Q: The target is a DUF397 domain-containing protein, with this sequence: MNAMEDHGEPHPADMASISWHISTKSDNGGGSCVEAGPLVDGSGRVAVRHSHHPDGEVIIYTRAEWQAFIAGVKNGEFDFHHL

The starting minibinder has this sequence: SNDEDEAIANLIGAFVPKVAKQLIERNPKSKEEVRVRAKSYFSILLGFLGSAAPVELSESFQDELLAALKARDLAETMRLLKGQAYELVEELRQ

A model of the two together, with the target as the first chain:
């Protein structure tokens, strides 16, 4: 059996405990639109949501997925701010 | 530009597989639930691009997505999400 990192859906209390961070240094020309924060359930996962939709859906990335995304940001791969 | 196209492809590539798996796990049972959840996920995609524009999804996309989710067809779910993601991003870039 392949062991995926299957942690299931985060518990509601763990979601309520997320310390959400808005990146002001990666402002995409429209202000703060995305926030992310680490889950506190020991999984190392990162939650991402729209900053204006706290009751909307949340994307849950593994640490590895998030680290790959952040590496792309640091390399300017997601910098859509040029005019 | 070539750099922007590559950045968009990387963004969509990080978005689509994760959202497809989460949608399959959520197992939405109705078109209304599919619409609400999909609009919310795509709002995050546009948020990465700095946009708070409302997401509009066609009836046919919602029907196709619901069918793919009911079938638990990850590949079809990803194909539909990818097509929709590119469409929304291209609309925003115009």
């Amino acid at each position: 059996m392949n062991a995926m990192e299957d942690h299931g859906e985060p518990h509601p209390a763990d979601m309520a405990s997320i310390s959400w961070h808005i990146s002001t240094k990666s402002d995409n020309g429209g202000g703060s639109c995305v926030e992310a924060g680490p889950l506190v359930d020991g999984s190392g996962r990162v939650a991402v949501r729209h900053s204006h939709h706290p009751d909307g859906e949340v994307i849950i990335y593994t640490r590895a997925e998030w680290q790959a995304f952040i590496a792309g940001v640091k390399n300017g791969e997601f910098d859509f701010h040029h005019l | 530009s070539n750099d922007e196209d590559e950045a968009i492809a990387n963004l969509i590539g990080a978005f689509v597989p994760k959202v497809a798996k989460q949608l399959i796990e959520r197992n939405p049972k109705s078109k209304e639930e599919v619409r609400v959840r999909a609009k919310s996920y795509f709002s995050i995609l546009l948020g990465f691009l700095g946009s708070a524009a409302p997401v509009e999804l066609s009836e046919s996309f919602q029907d196709e997505l619901l069918a793919a989710l009911k079938a638990r067809d990850l590949a079809e779910t990803m194909r539909l999400l990818k097509g929709q993601a590119y469409e929304l991003v291209e609309e925003l870039r115009q």

A: All structures and binding effects here are computed predictions, not measurements.

Q: The first mutant makes the changes K18->L and I44->Y in the binder. What do the original residues touch, and how does it fare?

A: K18, in helix 1, lies against target I59, I60 and Y61, hydrogen-bonds to the I60 backbone and forms a salt bridge with E65. I44, in helix 2, contacts target R49, H50 and I59. The mutant is predicted to bind far worse than the start, and no reliable complex emerges. Lost polar bonds or crowding by tyrosine could be responsible.

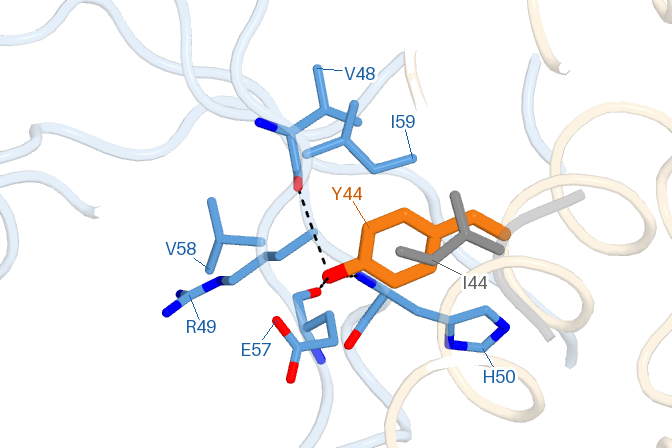
Binder change I44->Y near target R49, H50 and I59, with the old side chain gray, the new one orange and target residues blue. The close-ups each come from a single predicted structure, whose polar contacts are dashed; the text counts only contacts that most of the models share.

Q: What about R26->Q?

A: R26, in helix 1, forms salt bridges with target E9 and E57. The change is predicted to improve binding, and this mutant becomes the current lead. Glutamine makes just a hydrogen bond to E57, so the contacts do not explain the gain.

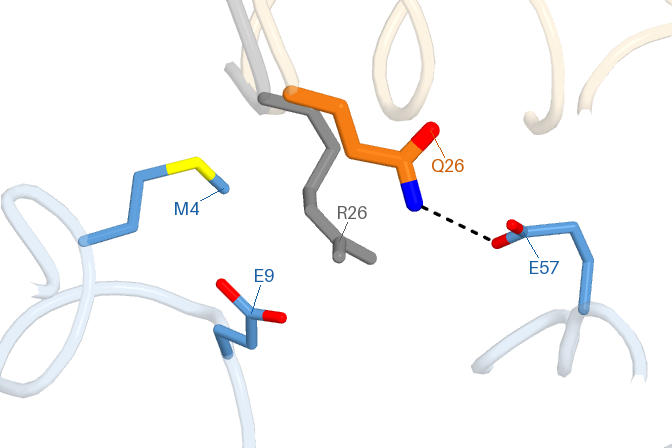
Binder change R26->Q beside target E9 and E57.

Q: How does K18->R compare with that lead?

A: This replaces the lysine that spans target I59 to Y61 and pairs with E65. It is predicted to be tolerated, with no gain, so lysine stays. Arginine reproduces the contacts, including the backbone hydrogen bond and salt bridge, probably because it too is long and positively charged.

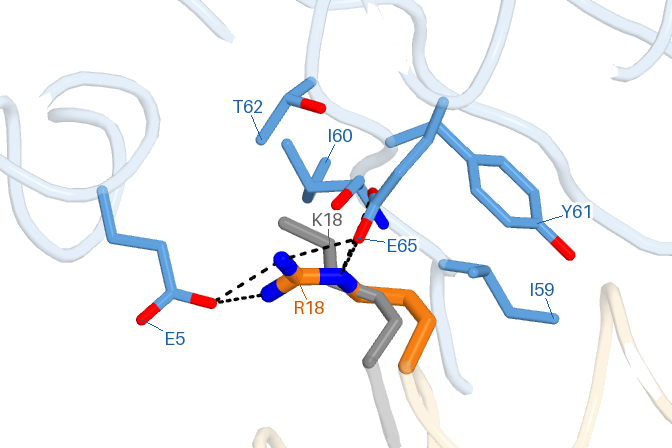
Binder change K18->R with target I59, I60, Y61 and E65.

Q: And L11->I?

A: L11, in helix 1, rests against target F78 and F80. Predicted binding is about the same, and the lead stands. Isoleucine touches F80 but not F78, and binder E6 now sits near the like-charged target E77. Keeping a hydrophobic side chain here may be enough.

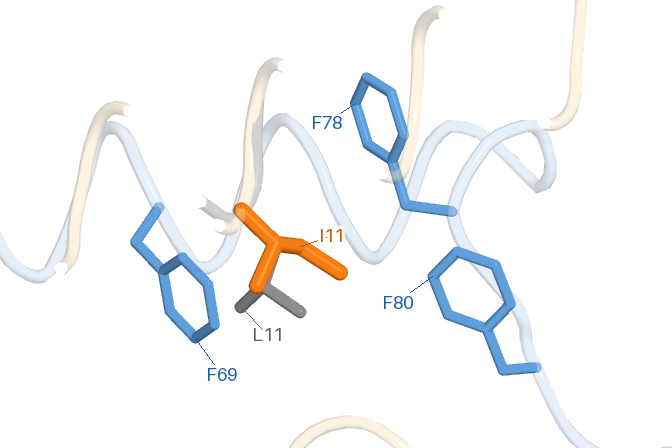
Binder change L11->I near target F69, F78 and F80.

Q: What if N10->M accompanies L11->I?

A: Next to L11 and its aromatic partners, binder N10 hydrogen-bonds to target E77 and touches F78. The pair is neutral in silico and is not kept. Methionine loses the hydrogen bond but still meets F78, while isoleucine this time reaches both F78 and F80. The bond to E77 seems dispensable.

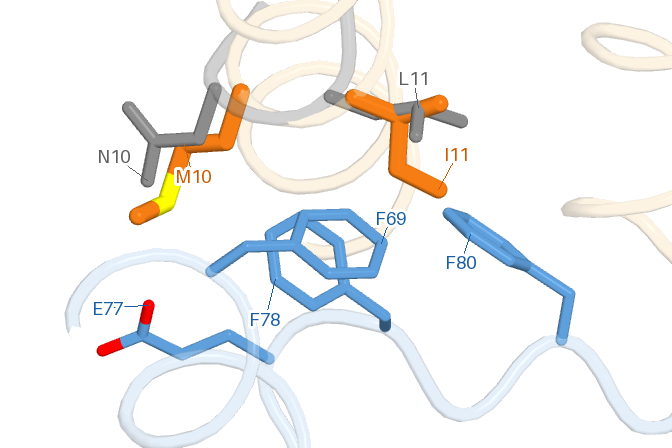
Binder changes N10->M and L11->I with target E77, F78 and F80.

Q: What happens with K18->M and E25->F?

A: K18 bonds to target E65 and the I60 backbone, while E25, further along helix 1, has no steady partner. Together the changes are predicted to be severely damaging, and the binder cannot be placed with confidence. Methionine has length but no charge or hydrogen-bond donor in its side chain, a plausible cause, though the phenylalanine may contribute.

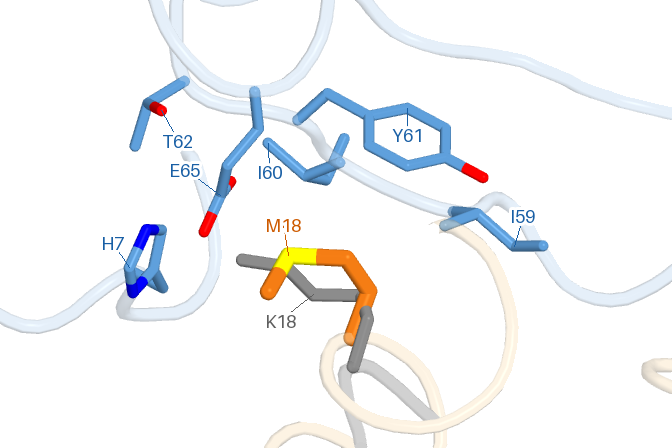
Binder change K18->M near target I59, I60, Y61 and E65.

Q: How about Q26->F with R37->L?

A: Both original residues engage target E57, Q26 through a hydrogen bond and R37, in helix 2, through close contact and a salt bridge. This mutant greatly underperforms the current lead in silico, with no trustworthy bound structure. Two hydrophobic replacements may leave the carboxylate short of polar partners, but their effects cannot be separated.

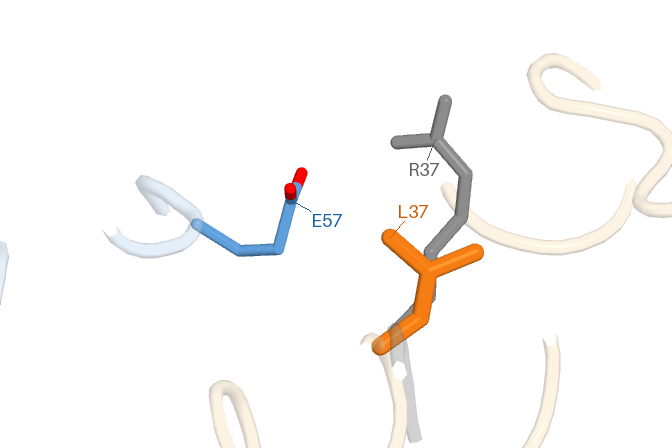
Binder change R37->L beside target E57.

Q: What do N10->K and G50->N do?

A: N10 contacts target E77 and F78, and G50, in a binder loop, grazes target C33. Predicted binding hardly moves, so neither change is adopted. Lysine rests against target G72 instead, and asparagine only brushes target K25, C33 and F78, apparently adding little.

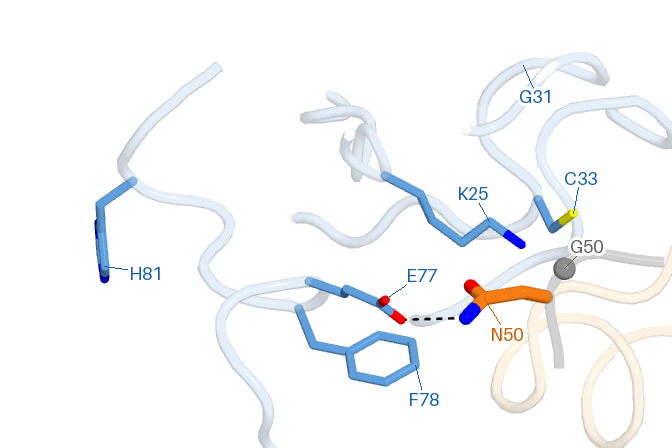
Binder change G50->N near target K25, C33 and F78.

Q: And K18->Y together with S43->Q?

A: K18 lies along the target's I59 to Y61 strand and pairs with E65, whereas S43, in helix 2, only skims target H50 and H53. The mutant is predicted to bind far more weakly, and its placement is uncertain. Every mutant lacking a positive charge at binder position 18 has fared this way, which suggests the charge matters, although each carries a second change.

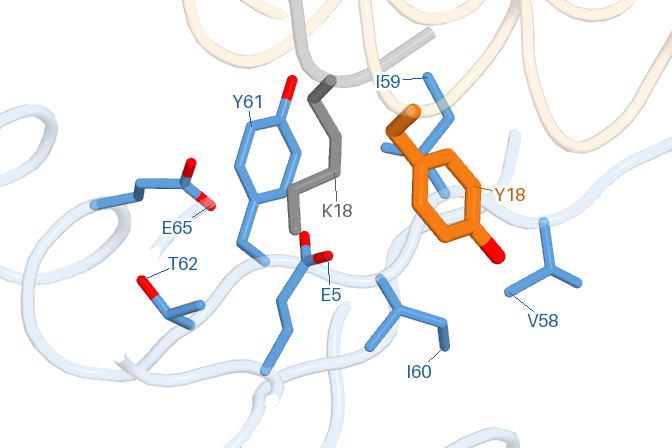
Binder change K18->Y with target I59, I60, Y61 and E65.

Q: What comes of R37->K plus E59->D?

A: R37 forms a salt bridge with target E57, and binder E59, in helix 3, makes no lasting target contact. The changes are predicted to be tolerated, without displacing the lead. Lysine preserves both the contact and the salt bridge, likely because the charge is conserved, and aspartate also finds no steady partner.

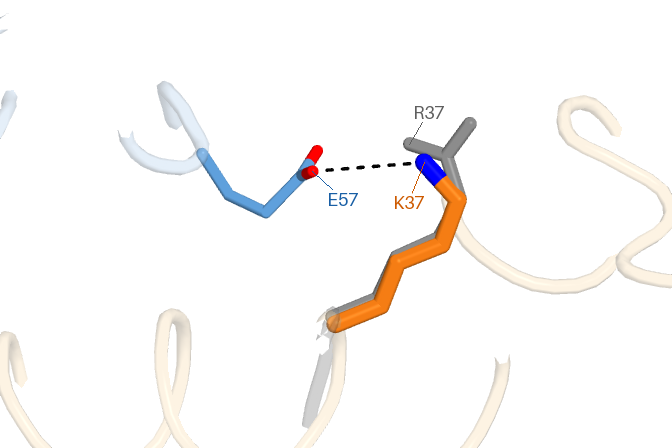
Binder change R37->K beside target E57.

Q: How does Q22->L fare?

A: Q22, in helix 1, hydrogen-bonds to the backbone of target V58 and I60. The change is predicted to impair binding severely, leaving no dependable model of the complex. A glutamine amide can both donate and accept hydrogen bonds along an exposed strand. Leucine's side chain can do neither, which probably explains the loss.

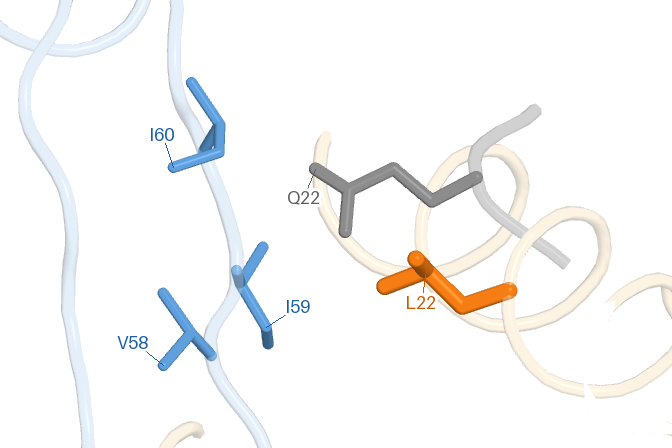
Binder change Q22->L alongside target V58, I59 and I60.

Q: What about N10->S and E25->Q?

A: N10 bonds to target E77 and leans on F78, while E25 has no stable contact. The mutant is about level with the current lead in silico and is set aside. Serine retains only the F78 contact, and glutamine just reaches target E9. Again, binder position 10 appears permissive.

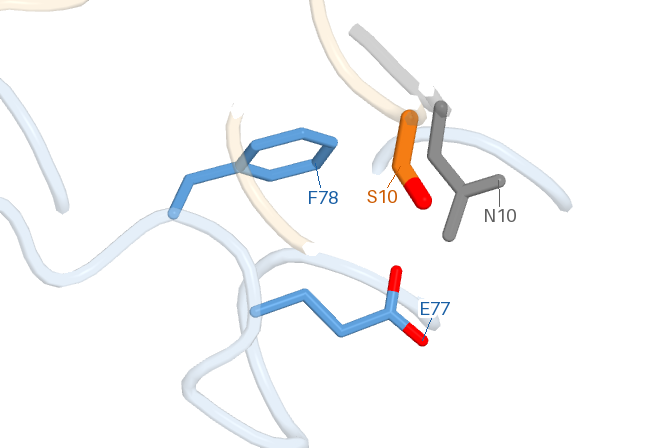
Binder change N10->S near target E77 and F78.

Q: And R37->K by itself?

A: R37 sits against target E57 and pairs with its charge. Predicted binding is essentially unchanged, so arginine stays. Lysine keeps the salt bridge but fits less closely against E57, and binder A7 loses contact with target F80. The charge pairing seems to count for more than the exact fit.

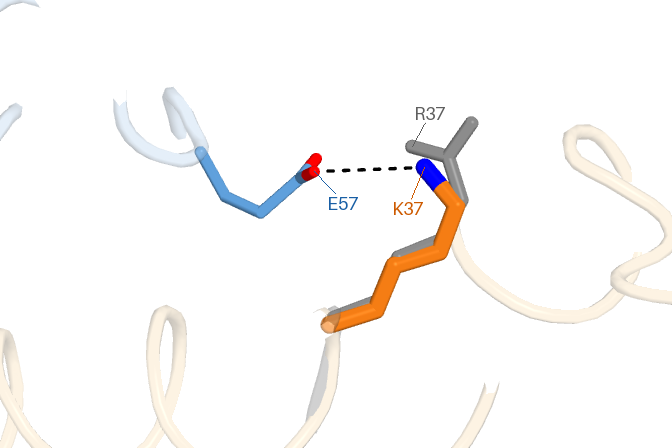
The single binder change R37->K with target E57.

Q: What happens with A14->F and A52->D?

A: A14, in helix 1, makes a backbone hydrogen bond to target Y61. A52, in a loop, lightly brushes target C33, H50 and H52. This mutant is predicted to bind far more tightly and becomes the current lead, with Q26 carried along.

F14 keeps the backbone bond and nestles against target Y61, W66 and F69. D52 contacts target S32, makes a backbone hydrogen bond with it, and also hydrogen-bonds to target H52. Elsewhere, binder A7 gains contact with target F78, and binder N10 bonds to the backbone of target E77. Burying a ring among aromatic residues and securing the loop could both help, so this mutant alone cannot assign the credit.

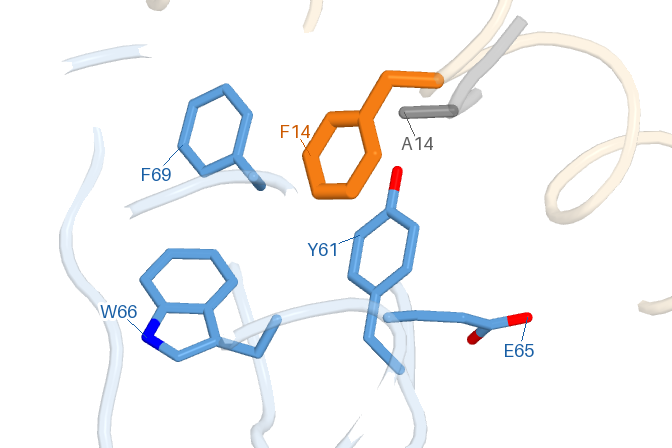
Binder change A14->F among target Y61, W66 and F69.

Q: How does Q26->G compare with this lead?

A: Q26 hydrogen-bonds to target E57. Glycine is predicted to be tolerated, with no advantage, and the lead holds. It makes no steady target contact, so that bond appears to matter little. The earlier gain here may owe more to removing arginine than to adding glutamine.

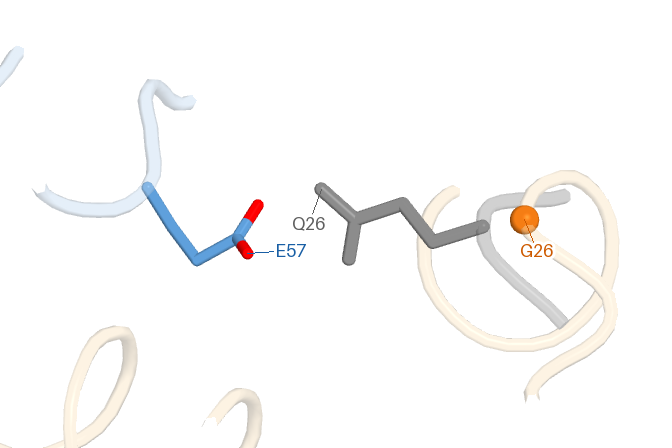
Binder change Q26->G near target E57.

Q: And Q26->H?

A: The same hydrogen bond from Q26 to target E57 is involved. The mutant roughly matches the current lead in silico, so glutamine remains. Histidine also bonds to E57, consistent with a position that accepts several side chains.

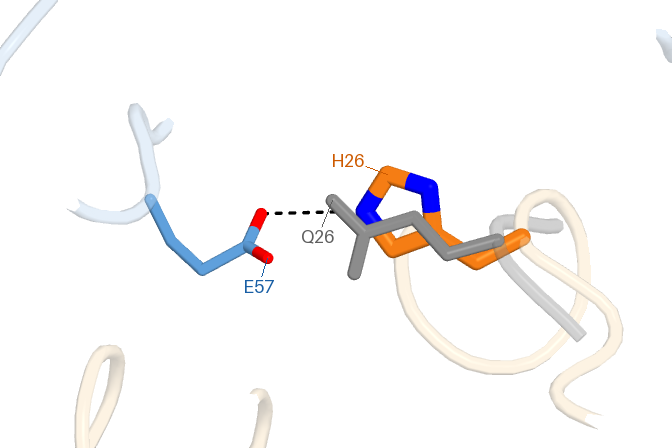
Binder change Q26->H beside target E57.

Q: What does F14->H do?

A: F14 sits against target Y61, W66 and F69, with a backbone bond to Y61. The mutant is predicted to bind much worse, and phenylalanine stays. Histidine hydrogen-bonds to Y61 and touches Y61 and F69, but loses W66. Binder K18 also trades its close contact with target I60 for one with E65. A smaller, more polar ring probably suits this hydrophobic patch poorly, which supports a role for F14 in the earlier gain.

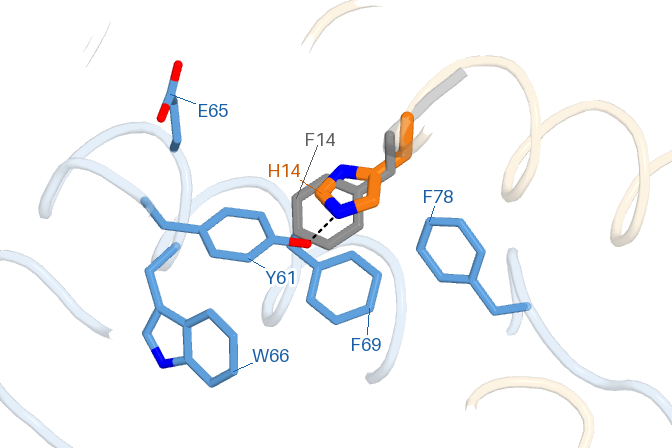
Binder change F14->H among target Y61, W66 and F69.

Q: Which design is best overall?

A: The one carrying R26->Q, A14->F and A52->D, which is predicted to bind far better than the start and has a confidently modelled interface. Its sequence is: SNDEDEAIANLIGFFVPKVAKQLIEQNPKSKEEVRVRAKSYFSILLGFLGSDAPVELSESFQDELLAALKARDLAETMRLLKGQAYELVEELRQ

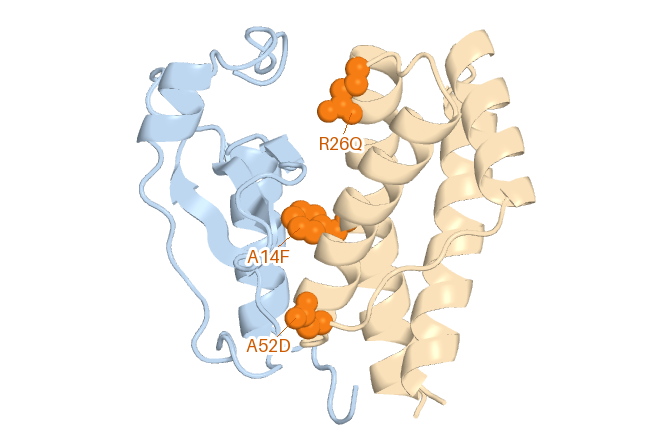
The whole final complex, with the target pale blue, the binder pale orange and side chains that differ from the start as orange spheres.

Q: What does this target want from a binder?

A: The predictions favor a large hydrophobic ring at binder position 14, against target Y61, W66 and F69, and a glutamine at 22 to bond with the backbone of target V58 and I60. Single changes support both. They also favor lysine or arginine at binder positions 18 and 37, paired with target E65 and E57 respectively, though the evidence against uncharged residues there comes from double mutants. Aspartate at binder position 52 may help through target S32 and H52, but it is never tested alone.

Around these, the modelled interface is largely hydrophobic. Binder A7, I8, L11 and L49 cover the target's F78 and F80 patch, binder F15 and V19 meet target I59, and binder F48 lies against target V34, V48 and F69. Of these binder residues only L11 is varied, and it accepts isoleucine. Binder position 10 accepts methionine, lysine or serine, and 26 does about as well with glycine or histidine as with glutamine.

The predictions argue against histidine at 14, leucine at 22 and arginine at 26, and, less directly, against losing the positive charge at 18 or surrounding target E57 with hydrophobic side chains.